Design review of a minibinder against Pantoea RNA polymerase subunit sigma-24

Target sequence: MSALSDDEIRALLPHLQRFALGLTRERMAAEDLVQNTLVKALDAARDDTRSLRAWLFSILWHQFIDGERRRKRWQAIMTLFSRAEPFAESAEHHAIADEMLALFARLPADSRALLLLVNVEGMRYQEAADTLDIPLGTVMSRLSRARKQLQHMTEGLPAPVTLRRLK

Starting binder sequence: MASEEEFLEEVREARYEGKDIPISFIVEGIMFILELKELKEEVKKNGGSEEDRRRLEKKERDFDRFFIRFERRWKRR

Folding the sequences together gives this model.
């Protein structure tokens, strides 16, 4: 039934789109993921044990993970049938603002999801745990590891010197 | 005029000076950079439709406001 409020969905849609983009790192894939999530949400019974946000983001997360498993299986199959490495990763990252994007891309998907849920979407740790369907302790340990990984990556950046400070 | 490169250089300068950068600013900045990159590519690919340009311009303004908040937090002493 339509337990979903149109106003609530409309308010959450930009956040859902942002989360999808952070996970997929590619706009068309993110748009497809959001669309599939909304179709599934309209067809599913609402889980009243979670907030609407946690419930919708959980559907999106599980759609994303299922797609990741299918893509990896397909990639393994295509490797068996290809002359060479079949995929260049995403478009080549150039030196412009790409260093931070590359660091983010190297994080495991669950680490990226947790950083996005907590640090971008503002979820409390328990809400993030409900969203990803993992224990609270796992959220805390994985966030700690992901944050340390990001900090270490920023410590590896070269010292910047702007020419405008030459006085 | 804030740019992705200026944000990265501010992060590098803060780390070089030994300042801790809140992880939330790093992650939010990464999302702005990613969103701007994708919108810029779409504007180029589609010949710059009016809707795509409006979305890009809005995101650029949001990035400017975010960048100002970041600079204020790091310039406080």
């Amino acid at each position: 039934m339509s337990a979903l409020s149109d106003d609530e969905i409309r308010a959450l849609l930009p956040h859902l789109q942002r989360f999808a983009l952070g996970l997929t790192r590619e706009r068309m894939a993110a748009e497809d993921l959001v669309q599939n999530t909304l179709v599934k949400a309209l067809d599913a019974a609402r889980d009243d044990t979670r907030s609407l946000r946690a419930w919708l983001f959980s559907i999106l997360w599980h759609q994303f993970i299922d797609g990741e498993r299918r893509r990896k299986r397909w990639q393994a199959i295509m490797t068996l049938f290809s002359r060479a490495e079949p995929f260049a990763e995403s478009a080549e990252h150039h030196a412009i603002a790409d260093e931070m994007l590359a660091l983010f891309a190297r994080l495991p998907a669950d680490s990226r999801a947790l950083l996005l849920l907590v640090n971008v979407e503002g979820m409390r740790y328990q809400e993030a745990a409900d969203t990803l369907d993992i224990p609270l302790g796992t959220v805390m340990s994985r966030l700690s590891r992901a944050r340390k990984q990001l900090q270490h990556m920023t410590e590896g950046l070269p010292a910047p010197v702007t020419l405008r400070r030459l006085k | 005029m804030a740019s992705e490169e200026e944000f990265l250089e501010e992060v590098r300068e803060a780390r070089y000076e030994g300042k801790d950068i809140p992880i939330s600013f790093i992650v939010e900045g990464i999302m702005f950079i990613l969103e701007l990159k994708e919108l810029k590519e779409e504007v180029k690919k589609n010949g710059g439709s009016e809707e795509d340009r409006r979305r890009l311009e809005k995101k650029e303004r949001d990035f400017d406001r975010f960048f100002i908040r970041f600079e204020r937090r790091w310039k406080r002493r």

The target is sigma-24 from Pantoea, and the binder is a 77-residue protein with three helices. Binder helix 1 lies against target Ile96 to Met100 and Thr154 to Pro160. Helix 2 crosses a largely nonpolar surface that includes target Leu101, Phe104, Leu115 and Leu116, then reaches target Leu21 and Arg27. All structures and binding outcomes here are computed, and none has been tested by experiment. Every edit is to the binder, and each mutant is built on the best design so far.

The first mutant combines Glu5Met and Leu8Ser; relative to the starting design, predicted binding deteriorates. In helix 1, Glu5 rests on target Ile96, and Leu8 on target Ala97 and Met100. Neither replacement holds a steady contact, and the binder shifts. Serine may be too small and polar for this patch, though the two effects cannot be separated. Both edits are dropped.

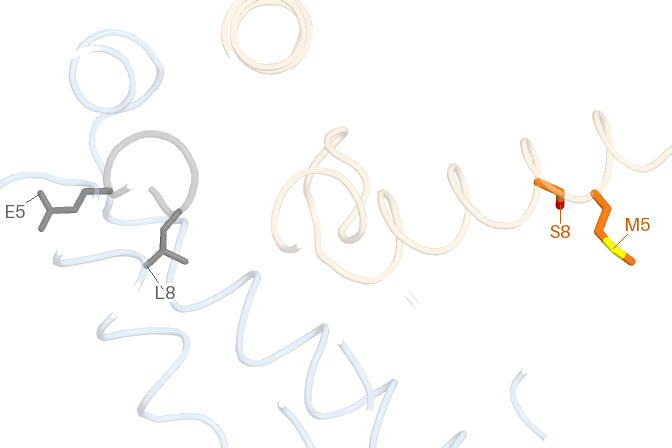
Leu8Ser and Glu5Met, with the old binder laid onto the new pose, old side chains gray and new ones orange; target residues, blue in other close-ups, are too distant to be drawn. Each close-up shows one of several predicted models, with close polar atoms joined by dashes; the text goes by what most predictions agree on, which may be fewer bonds.

Consider Lys45Arg: predicted affinity is about level with the best design so far. This loop lysine has no lasting target contact, and arginine only brings a positive charge near target Arg27. Lys45 stays.

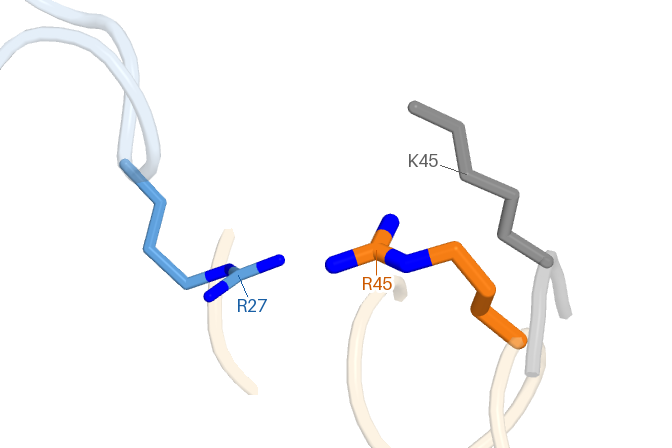
Lys45Arg with target Arg27.

Following Glu28Tyr, the binder is predicted to bind more weakly. Glu28, in helix 2, only grazes target Asn119 and Val120, whereas tyrosine lies against Val120. Binder Ser24 gains a hydrogen bond to target Asn119, while binder Glu42 loses its packing against target Arg27. These contacts do not readily explain the decline, and the edit is dropped.

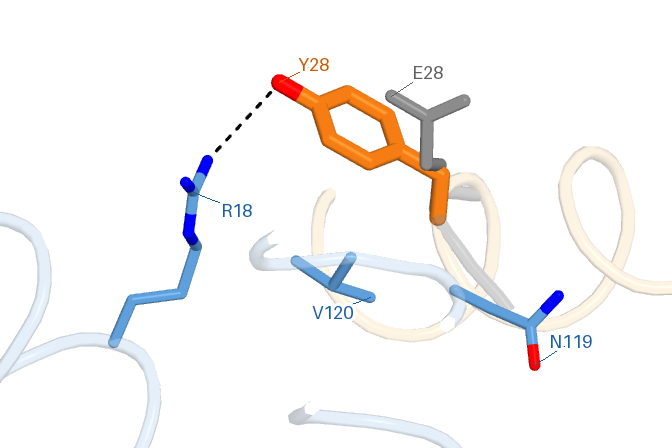
Glu28Tyr with target Arg18, Asn119 and Val120.

With Ile33Leu in place, the binder is expected to bind about as well as before. This helix 2 side chain moves from target Ala97 and Leu101 to target Met100, apparently an even trade of nonpolar contacts. Ile33 is retained.

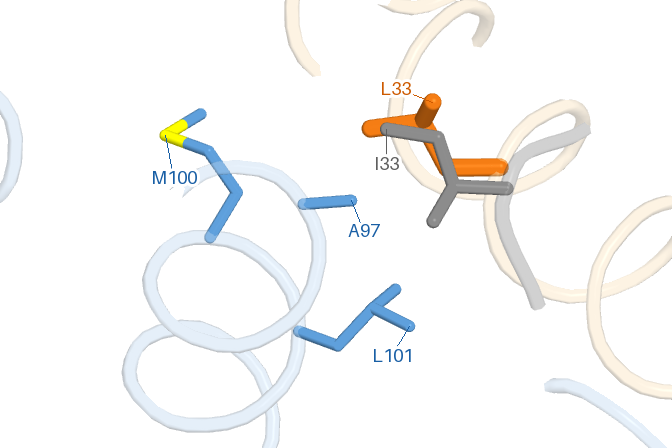
Ile33Leu with target Ala97, Met100 and Leu101.

For Arg15Leu with Lys37Tyr, predicted binding deteriorates sharply. Beforehand, Arg15 in helix 1 touches target Thr154 and forms a salt bridge with target Glu155. Lys37 in helix 2 hydrogen-bonds to target His93 and pairs with target Asp98. The mutant cannot be placed reliably on the target, so its contacts are unknown. A bulky, neutral tyrosine may suit the lysine's polar site poorly, but this pair isolates neither edit. Both are set aside.

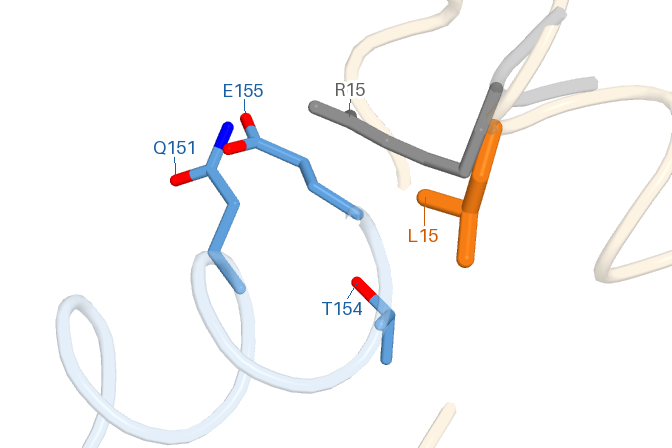
Arg15Leu with target Gln151, Thr154 and Glu155.

Consider Ile23Thr with Met31Asp: predicted affinity is greatly lowered. In helix 2, Ile23 lies along target Arg147 and Gln151, and Met31 fits among target Arg18, Gly22 and Leu116. Again no dependable binding arrangement emerges. The cost of burying a short, charged aspartate in place of methionine is a plausible cause, although the edits are not tested apart. Neither is kept.

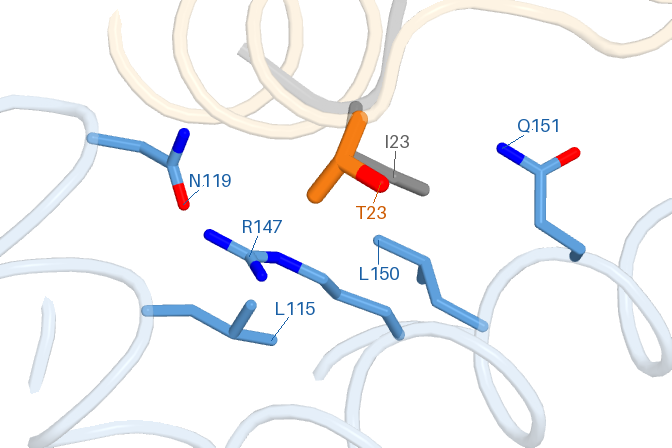
Ile23Thr with target Leu115, Asn119, Arg147, Leu150 and Gln151.

Following Leu8Val, the binder is predicted to bind more strongly. Valine keeps the contact with target Met100 and exchanges target Ala97 for Ile96. Elsewhere, binder Leu34 reaches target Leu101, and binder Ile23 leaves target Gln151. A compact side chain that remains nonpolar, unlike the earlier serine, may let helix 1 seat more comfortably. This mutant becomes the best design so far.

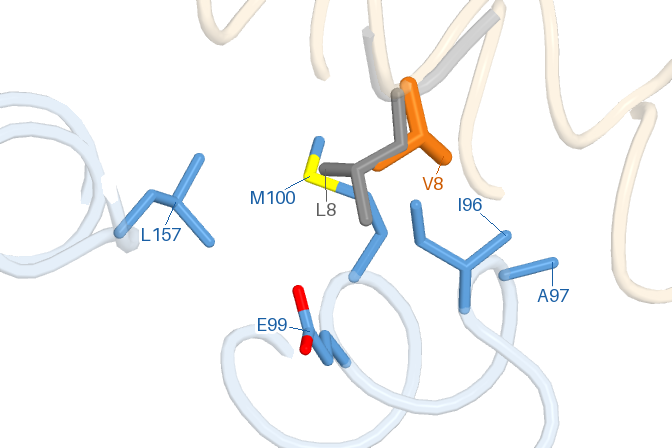
Leu8Val with target Ile96, Ala97, Glu99, Met100 and Leu157.

With Leu34Tyr and Glu35Leu in helix 2, the binder is expected to bind less well. Tyrosine meets the same target residues as Leu34, namely Leu21, Arg25 and Leu101, while position 35 moves from target Arg18 to Leu21. Binder Val27 loses target Asn119, though other contacts form. The larger ring may fit less well, but the loss of glutamate could also matter. Both edits are dropped.

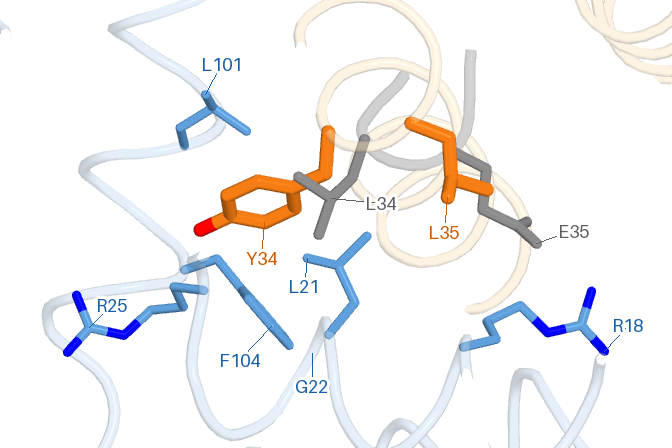
Leu34Tyr and Glu35Leu with target Arg18, Leu21, Gly22, Arg25, Leu101 and Phe104.

For Val27Leu with Glu38Ile, both in helix 2, predicted binding is essentially unchanged. Leucine keeps target Leu115 and Asn119 and extends to target Phe104 and Leu150. Isoleucine touches target Leu21 and Arg27, as the glutamate does. The added nonpolar contact brings no evident net benefit, and the pair is not carried forward.

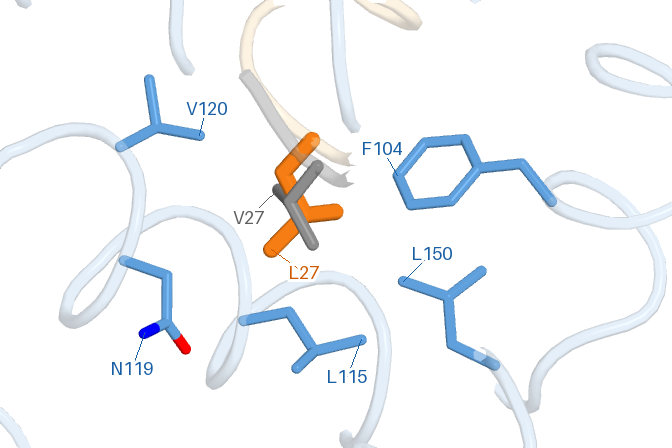
Val27Leu with target Phe104, Leu115, Asn119, Val120 and Leu150.

Consider Tyr16Arg: computed affinity is neither clearly raised nor lowered. The helix 1 tyrosine leans on target Pro160 and Leu163, whereas arginine finds no stable partner. That suggests the ring's contacts contribute little. Tyr16 stays.

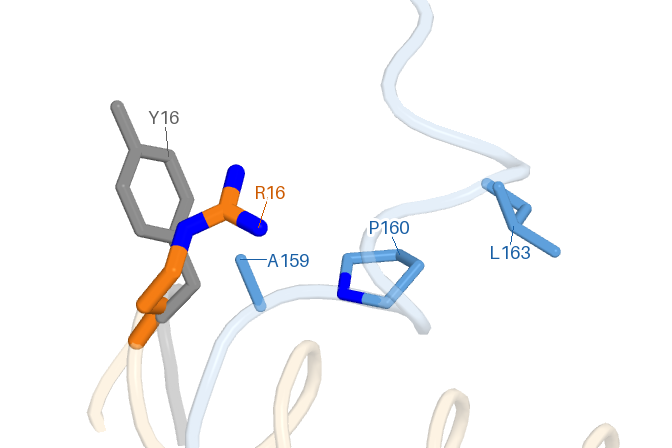
Tyr16Arg with target Ala159, Pro160 and Leu163.

Following Ile26Phe and Glu38Asp, the binder is predicted to bind about as strongly as before. In helix 2, Ile26 touches only target Leu150, while phenylalanine also reaches target Met100, Leu103 and Phe104. Asp38 keeps the glutamate's neighbors and adds a salt bridge to target Arg27, as binder Glu42 loses its packing there. The richer contacts do not explain the flat result. Neither edit is adopted.

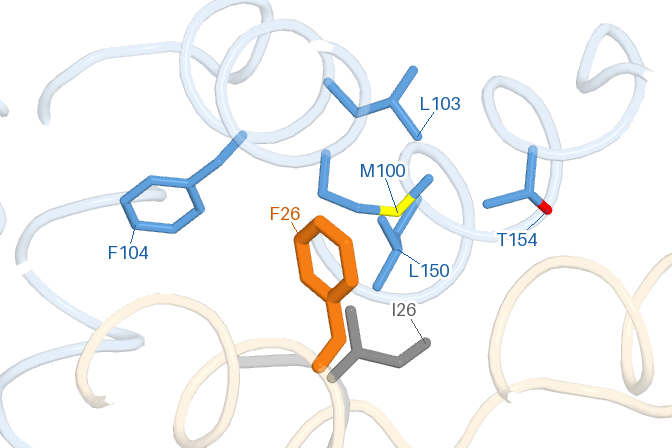
Ile26Phe with target Met100, Leu103, Phe104, Leu150 and Thr154.

With Arg12Val and Phe25Val in place, the binder is expected to bind better. Arg12, in helix 1, touches target Ile96, Leu157, Pro158 and Pro160 and pairs with target Glu99, but sits near the like charge of target Arg164. Valine keeps only Leu157 and Pro160. Binder Glu5 gains hydrogen bonds to the backbone of target Ile96 and Ala97. Position 25, in helix 2, has no steady target contact in either form. Less crowding or repulsion around helix 1 may be responsible, though an indirect effect of Val25 cannot be excluded. Both edits join Leu8Val in the best design so far.

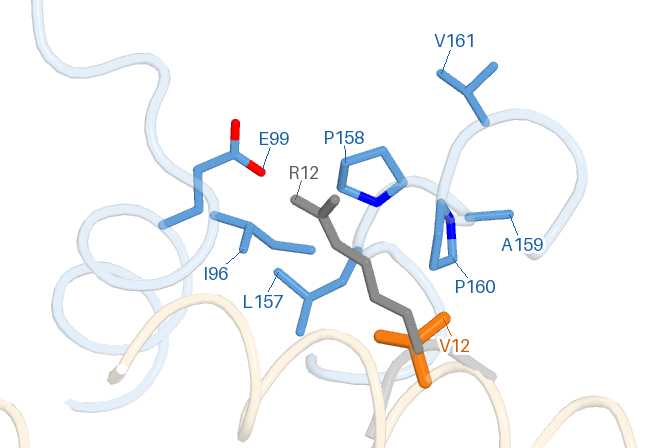
Arg12Val with target Ile96, Glu99 and Leu157 through Val161.

For Glu5Asp with Arg15Leu, predicted binding improves. Aspartate preserves the hydrogen bonds to the backbone of target Ile96 and Ala97 with a shorter, less flexible side chain. These residues lie at the start of a helix, where exposed backbone amides often suit a carboxylate. Leu15 gives up the arginine's hydrogen bonds to target Thr154 and lies against that residue and target Glu155. Binder Glu9 also meets target Ile96, and binder Asp52 pairs with target Arg27. Both edits are carried forward, with neither credited alone. Leucine's acceptance here points to Lys37Tyr in the earlier sharp decline, although the surrounding sequence now differs.

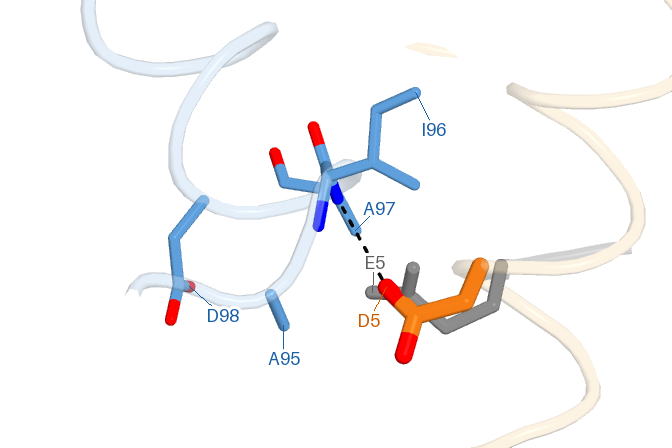
Glu5Asp with target Ala95, Ile96, Ala97 and Asp98.

Consider Asp52Ser: predicted affinity stays about the same. The edit removes the salt bridge from helix 3 to target Arg27 and supplies no replacement, so that bridge appears dispensable. Asp52 remains.

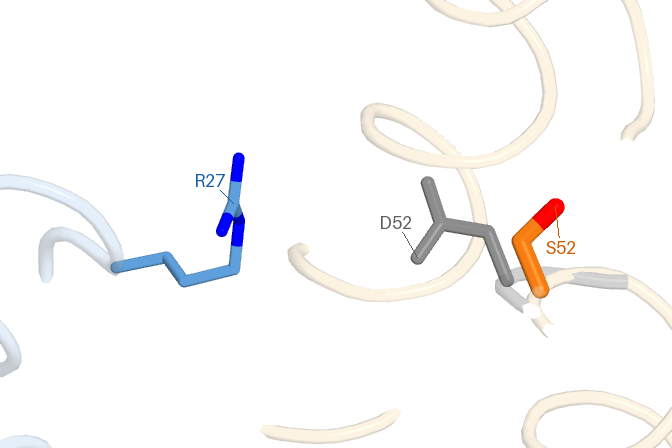
Asp52Ser with target Arg27.

Following Ile23Asp and Asp64Leu, modeled binding is about as strong as before. Asp23 retains the isoleucine's contacts with target Arg147 and Leu150 and adds a salt bridge to that arginine. Position 64, in helix 3, makes no steady target contact either way. The new bridge may merely repay the cost of taking a charge out of water. Neither edit is kept, but tolerance of a polar residue at position 23 adds to the suspicion of Met31Asp.

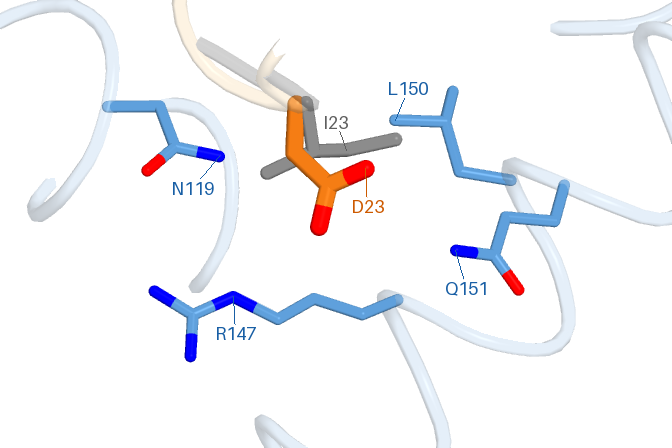
Ile23Asp with target Asn119, Arg147, Leu150 and Gln151.

With Glu41Lys in place, the binder is expected to bind much the same. Neither side chain at this helix 2 position engages the target consistently, which probably explains why reversing the charge matters little. The edit is not kept.

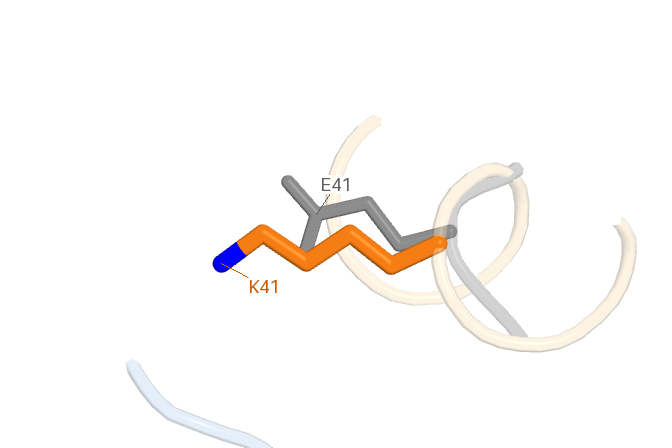
Glu41Lys, with no target residue near enough to be drawn.

The best design overall carries Glu5Asp, Leu8Val, Arg12Val, Arg15Leu and Phe25Val. It is predicted to bind far better than the starting design, and its interface is modeled with confidence.

Final binder sequence: MASEDEFVEEVVEALYEGKDIPISVIVEGIMFILELKELKEEVKKNGGSEEDRRRLEKKERDFDRFFIRFERRWKRR

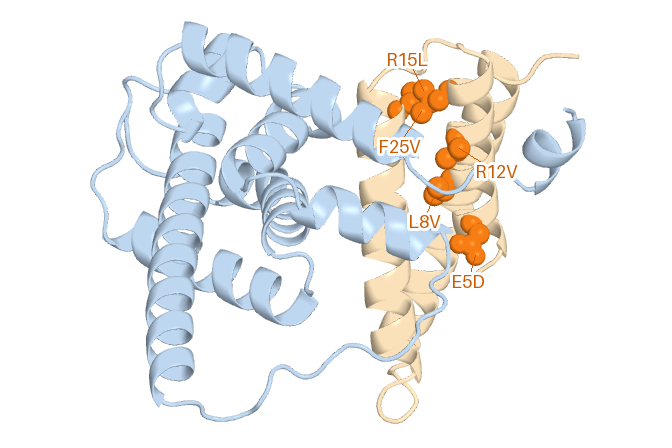
The whole final complex, with the target pale blue, the binder pale orange and side chains that differ from the start as orange spheres.

The predictions favor a binder whose first helix presents modestly sized nonpolar side chains: Val8 against target Ile96, Ala97 and Met100, Val12 against target Leu157 and Pro160, and Leu15 against target Thr154 and Glu155. They also favor a carboxylate at position 5 to meet the target backbone. Of these gains, only that of Val8 is isolated.

Along helix 2, binder Val27, Ile30, Met31, Ile33 and Leu34 cover the nonpolar center of the site, while binder Glu38 and Glu42 meet target Arg27. Mutants with larger nonpolar residues at binder positions 26 or 27, or extra salt bridges to target Arg27 or Arg147, show no predicted gain. The predictions argue against tyrosine at binder position 28. Less certainly, because the edits come in pairs, they argue against methionine at 5, serine at 8, aspartate at 31, leucine at 35 and tyrosine at 34 or 37.